The target was a bacterial protein containing a type-2 cupin domain. Its binding site was a surface of strands and loops, with exposed backbone, small hydrophobic patches and acidic side chains.

Target sequence: MTKNHFPAAEAETVDAGGGLTRKVGAYNDNLMCVEVSFETGTVAALHSHPHEQITYVVSGRFEFTVGEATYTVGPGDSLYKEPNIVHGATCLEAGVLIDMFTPHREDFL

Starting minibinder, 86 residues: GSERYALVKEIAEAAAAGKATRAVELLDELKEKFNLSENQANKVQFAKELAEPWGRLANPALRKKAGEQVLAALSSDDPKVFFHVT

Predicted structure:
Amino acid sequence: MTKNHFPAAEAETVDAGGGLTRKVGAYNDNLMCVEVSFETGTVAALHSHPHEQITYVVSGRFEFTVGEATYTVGPGDSLYKEPNIVHGATCLEAGVLIDMFTPHREDFL
Amino acid sequence: GSERYALVKEIAEAAAAGKATRAVELLDELKEKFNLSENQANKVQFAKELAEPWGRLANPALRKKAGEQVLAALSSDDPKVFFHVT
């Protein structure tokens, strides 16, 4: 049976530490939506993964590194991160991101 | 600092220099020389996995950020101070 509705009230909020929390939204094997909340000053370390990723900024202000480039982004902006590209972020003003992955992040489940 | 902290600084310096192989060798040395808690051993293993992407950075400013992240994570015993990634 395909699950089509993922109520926010049923989602587990995971404290990832360092001022970062995440909440897995809708997903199947091929797609995953994750809400990520940052406190001001929180750093997401430089890393890579094989998953393709889009990040959409709901609120706040962030400095993102994607490969060798750096971008300051705010509400409504989005970023595309190809497979295995090195990326990270610093939260300049507390806010919320939506991270979308293909395939799903099995390690978040 | 302690001998352990001096090694952590050397690991951070290797990361900042883009020397992924050297960083991995030093991470293994840290694990061999010291009786690491499970938390610290997990940080070491995760740093070894991150060394390859750090080694791909060409920009010195970005490599310096990688080094700073290594130093912060490995110099703390707090399990919540880690390589936080998204």

Binder helix 3 lay against target L46, H47 and S48, and the following loop and helix 4 reached target V86, E68, T65 and E63. The binder's C-terminal tail ran alongside target A45, next to the turn spanning A16 to L20. All structures and binding outcomes were computed, and none was measured experimentally. Each mutant was compared with its parent, the best design up to that point.

The L57A/Q69H mutant was predicted to lose much of its affinity for the target. In the parent, loop residue L57 rested on target V86, while Q69 in helix 4 touched target A45 and hydrogen-bonded to the L46 backbone. Both the shorter alanine and the more rigid histidine could have disrupted these contacts, but the mutant could not be placed reliably and the edits' effects were not separable.

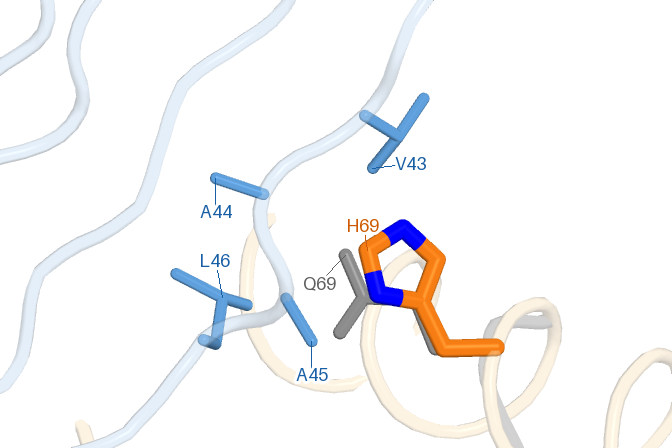
Q69H laid onto the parent's pose near target V43, A44, A45 and L46, with the old side chain gray, the new one orange and target residues blue. Each close-up shows one of several predicted models, with close polar atoms joined by dashes; a bond that most other predictions lack is treated as absent in the text.

Following H84I, predicted binding was essentially unaltered, and the parent was retained. In the tail, isoleucine gave up histidine's hydrogen bond to the target A16 backbone, kept the contacts with G17, G18 and A45, and reached L20. The added packing, with new contacts from binder K65, F82 and T86, may have offset the lost bond.

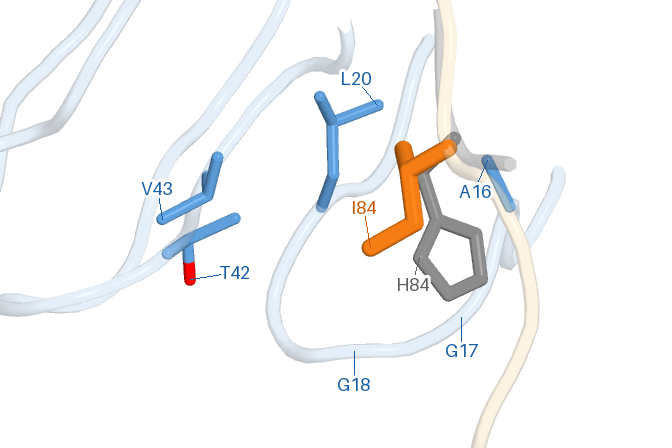
H84I beside target A16, G17, G18 and L20.

With A58K in place, the target was predicted to be engaged better than by the parent, and the edit was carried forward. This loop position kept its backbone hydrogen bond to target E68, and the lysine also lay against that glutamate. A positive charge plausibly suited the acidic neighbour, although no salt bridge appeared. Elsewhere, binder T86 gained contacts with target F38 and R105.

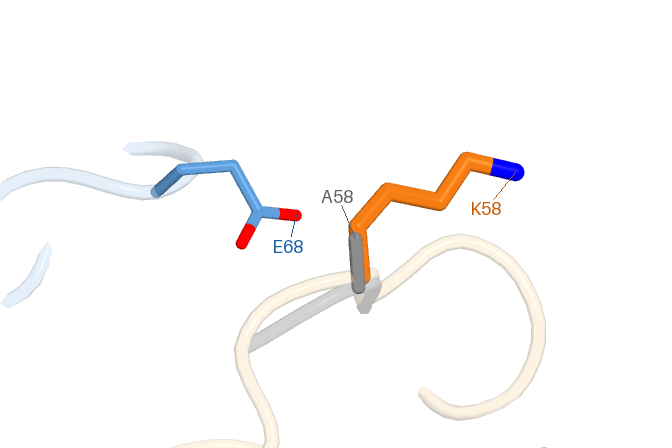
A58K next to target E68.

The L62Y mutant was expected to lose considerable affinity. L62, in helix 4, had fitted against target T65 and E68, and no dependable binding mode emerged with tyrosine. The aromatic ring was probably too large for the space between helix and target.

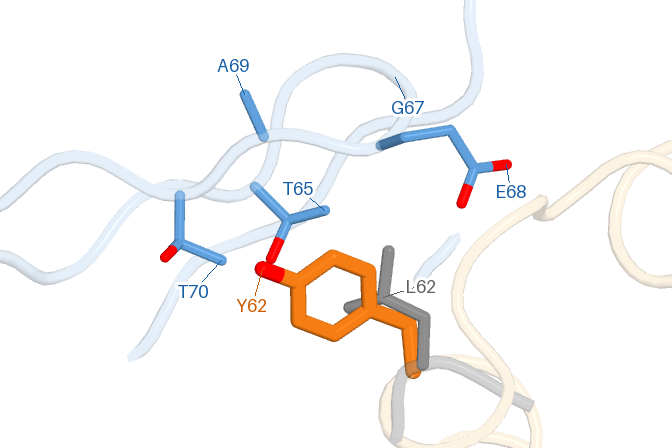
L62Y laid onto the parent's pose near target T65, G67, E68, A69 and T70.

Following R56Y and V85Y, predicted binding was sharply reduced. R56 in helix 3 had hydrogen-bonded to target S48 and the N84 backbone, and V85 in the tail had covered target A45 and H47. Tyrosine may have been unable to replace arginine's bonds, or too bulky to replace valine, but the modelled complex was too uncertain to tell.

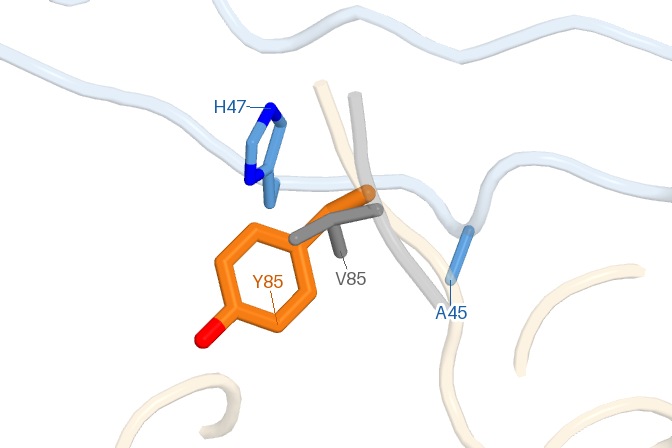
V85Y beside target A45 and H47.

With F82R and H84I in place, modelled engagement of the target improved, and this mutant became the parent. F82 in the tail had made no consistent contact, whereas arginine hydrogen-bonded to the target A16 backbone. I84 exchanged histidine's bonds to the target A16 and G18 backbone for packing against L20, which binder T86 no longer touched. Since H84I alone had been neutral in an earlier parent, arginine may have helped by taking over the bond to A16.

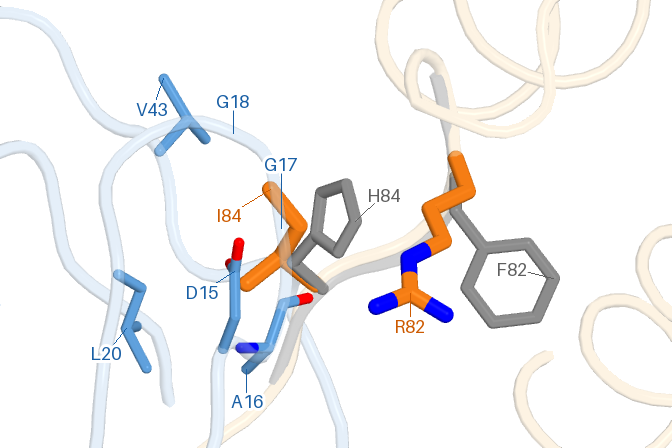
H84I and F82R near target D15, A16, G17, G18 and L20.

The Q69H/I84V mutant was predicted to suffer a large loss of affinity. H69 lay against target V43 and A45 but lacked glutamine's hydrogen bond to the L46 backbone. V84 kept its backbone pairing with target A45 and touched A16 in place of G18. The missing bond was a plausible cause, consistent with the earlier mutant containing Q69H, but that edit was not tested alone.

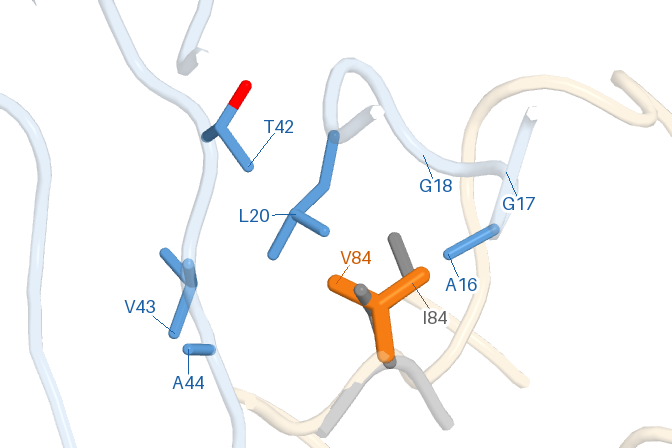
I84V among target A16, G17, G18, L20 and V43.

Following R82D and I84H, computed binding was enhanced, and both edits were kept. D82 made no lasting contact with the target, but the restored histidine recovered its bond to the target A16 backbone, and binder T86 returned to target L20. The tail may have sat better with this bond supplied from position 84, although the contacts did not show what aspartate contributed.

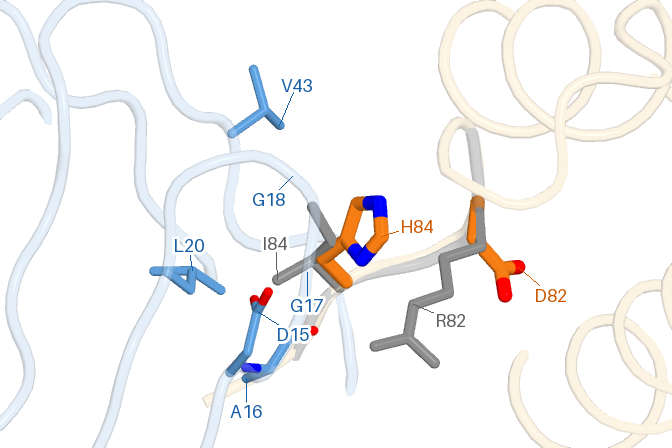
I84H and R82D near target D15, A16, G17, G18 and L20.

With R56T and K58Y in place, the target was predicted to be engaged far worse than by the parent. Threonine lost arginine's bonds to target S48 and N84 and only grazed E68 and V86, while binder P53 lost contact with target H47. Y58 kept the backbone bond to target E68 and leaned on that residue. Both edits removed a positive charge near an acidic surface, which may have compounded the loss of hydrogen bonds.

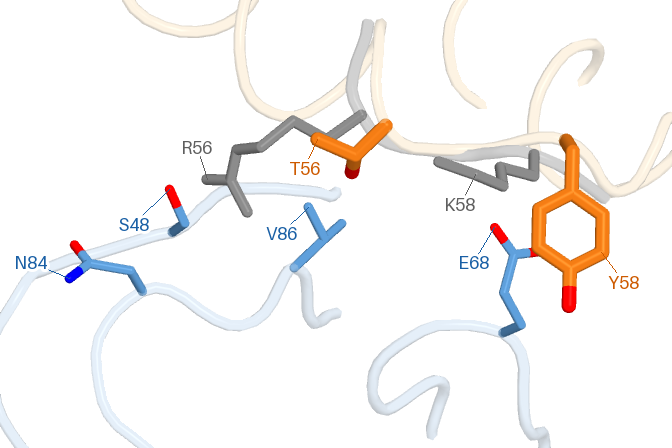
R56T and K58Y with target S48, E68, N84 and V86.

The P53S/K80N mutant was expected to lose affinity. In helix 3, proline had rested against target H47 and S48; serine touched H47 and V86 and hydrogen-bonded to S48. Binder position 80 only brushed target G18 with either side chain. Despite some new packing elsewhere, binder W54 lost its bond to the target L46 backbone and binder T86 its bond to target R105, so the new contacts may have come at the expense of better ones.

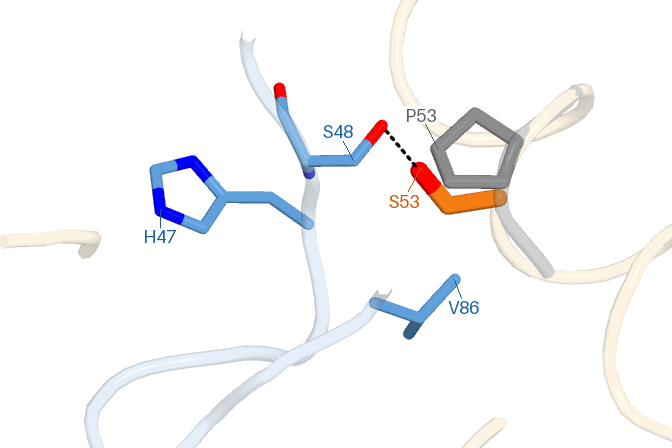
P53S beside target H47, S48 and V86.

Following H84I, now in a parent carrying K58 and D82, predicted binding was greatly reduced. Isoleucine again traded the bond to target A16 for contact with L20, which binder T86 lost. No R82 was present to replace the bond, but the same had been true when this edit was neutral in the starting design. Its effect thus seemed to depend on the surrounding sequence, in a way the contacts only partly explained.

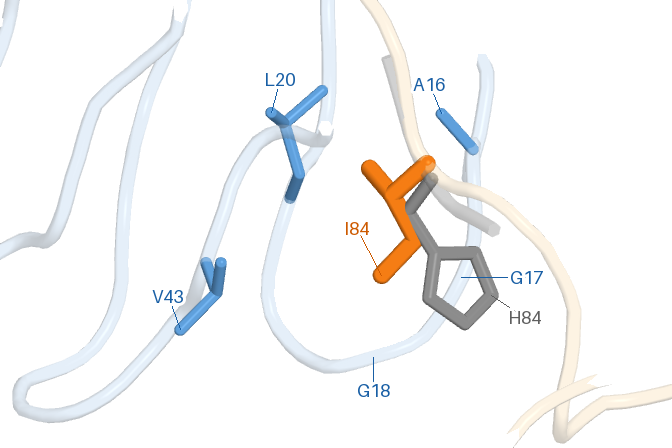
H84I with target A16, G17, G18, L20 and V43.

With H84V and T86I in place, modelled engagement was much poorer than the parent's. V84 reached target L20 but lost the A16 bond and the G18 contact. At the C terminus, I86 kept target F38, exchanged L20 for A44 and added a backbone bond to H47. These gains apparently did not compensate for what the more hydrophobic tail gave up.

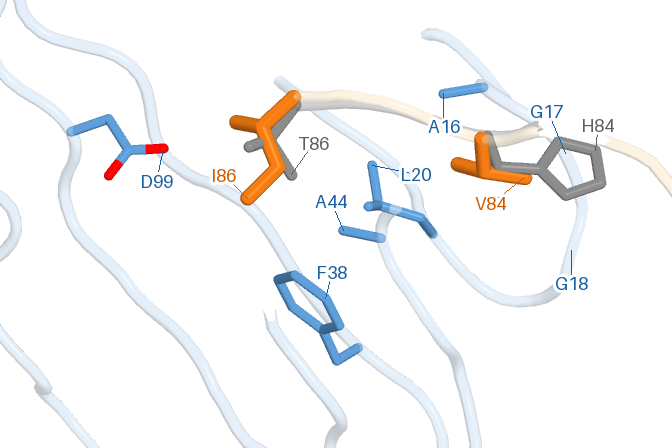
T86I and H84V among target A16, G18, L20, F38 and A44.

The R56W mutant was predicted to lose much of the parent's affinity, and it yielded no trustworthy complex. This single edit isolated the importance of the arginine that had bridged target S48 and the N84 backbone. As with tyrosine and threonine, the replacement probably lacked the combination of reach, hydrogen-bond donors and positive charge that suited this polar site.

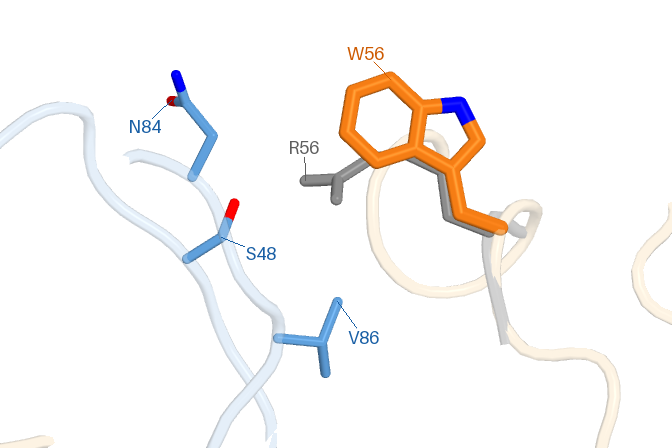
R56W near target S48, N84 and V86.

Following L62I, predicted binding was enhanced, and the mutant became the parent. Isoleucine retained leucine's contacts with target T65 and E68 and extended them to A69 and T70. Binder N59 gained a bond to the target E68 backbone and binder Q69 reached target V43, although binder P53 left target H47. Branching closer to the backbone seemed to fit this surface better, without the added bulk of tyrosine.

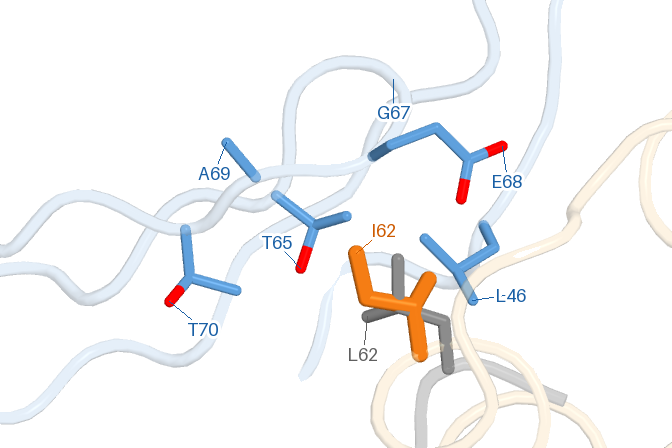
L62I against target T65, E68, A69 and T70.

With H84P in place, the target was expected to be engaged far less well than by the parent. Proline kept a backbone bond with target A45 and contact with G17, but lost the A16 bond and the packing against G18. Neighbouring binder V85 also came away from target A45, suggesting that the constrained ring had shifted the tail.

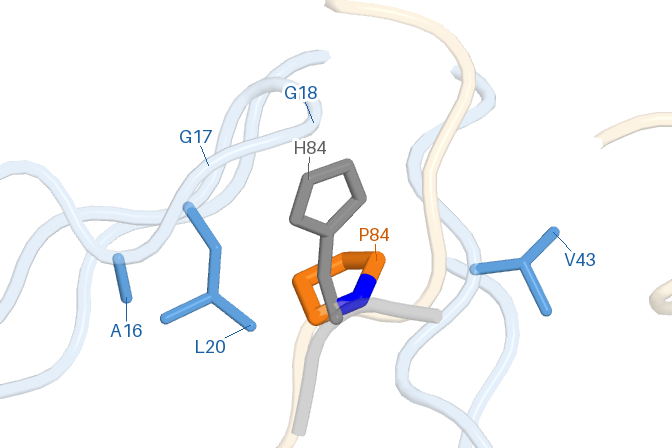
H84P beside target A16, G17, G18 and L20.

The H84P/T86I mutant had far lower predicted affinity than the parent. I86 added target V36 and A44 to threonine's contacts with L20 and F38, and its backbone bonded to H47. However, P84 again lacked the contacts with target A16 and G18, and binder V85 again lost target A45. Broader hydrophobic packing at the terminus did not rescue the proline-containing tail.

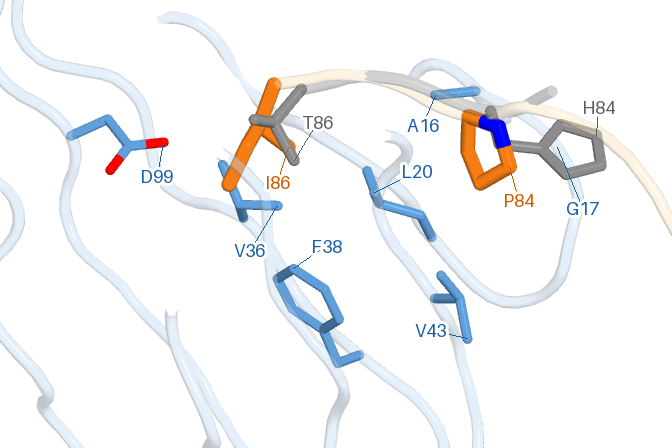
T86I and H84P among target A16, G17, L20, V36 and F38.

Following H84T and T86E, computed binding was strongly reduced. T84 touched target L20 but lost A16 and G18, and binder V85 lost target A45. E86 left target L20 and F38 for F64 and D99, forming a salt bridge with target K81 but lying close to the negative charge of D99. Repulsion and the loss of histidine's contacts could both have contributed.

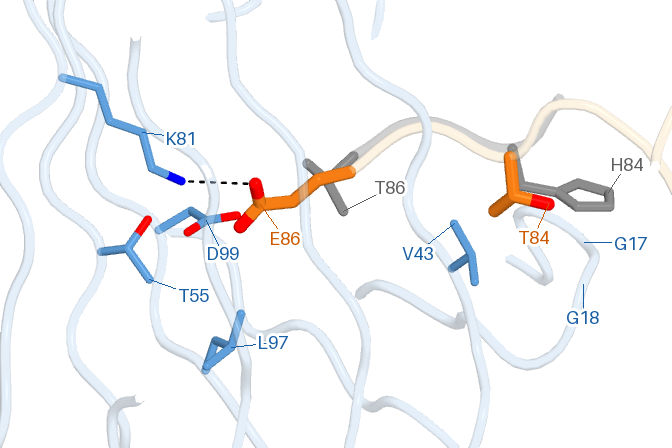
T86E and H84T with target G17, G18, K81 and D99.

The best design overall was the L62I mutant, which differed from the start by A58K, L62I and F82D. It was predicted to bind far better than the starting design, and its interface was modelled with confidence.

Final sequence: GSERYALVKEIAEAAAAGKATRAVELLDELKEKFNLSENQANKVQFAKELAEPWGRLKNPAIRKKAGEQVLAALSSDDPKVDFHVT

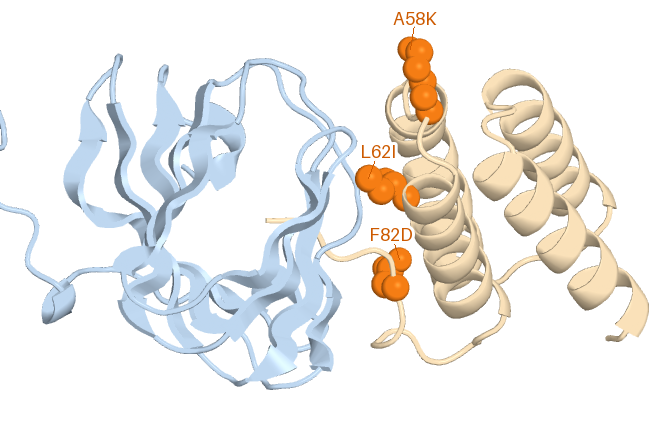
The final complex, with the target pale blue, the binder pale orange and the side chains changed by A58K, L62I and F82D as orange spheres.

Overall, the predictions favored a binder that hydrogen-bonded to the target's exposed backbone. Binder R56 reached target N84 and S48, binder W54 and Q69 bonded to target L46, and binder H84 bonded to target A16 while pairing its own backbone with A45. Single edits supported arginine at 56 and, in the later parents, histidine at 84; support for glutamine at 69 came only from combined edits. Near target E68 and E63, the preferred design carried lysines at 58 and 65. Compact side chains supplied much of the packing, with binder I62 on target T65 and E68 to T70, L57 on target V86, V85 on target A45 and H47, and T86 on target L20 and F38.

The predictions disfavored aromatic residues at binder positions 56 and 62 and proline at 84. Mutants that replaced H84 while putting isoleucine or glutamate at 86 also fared poorly. Additional contacts did not by themselves improve predicted binding, particularly when a hydrogen bond to the target backbone was lost in exchange.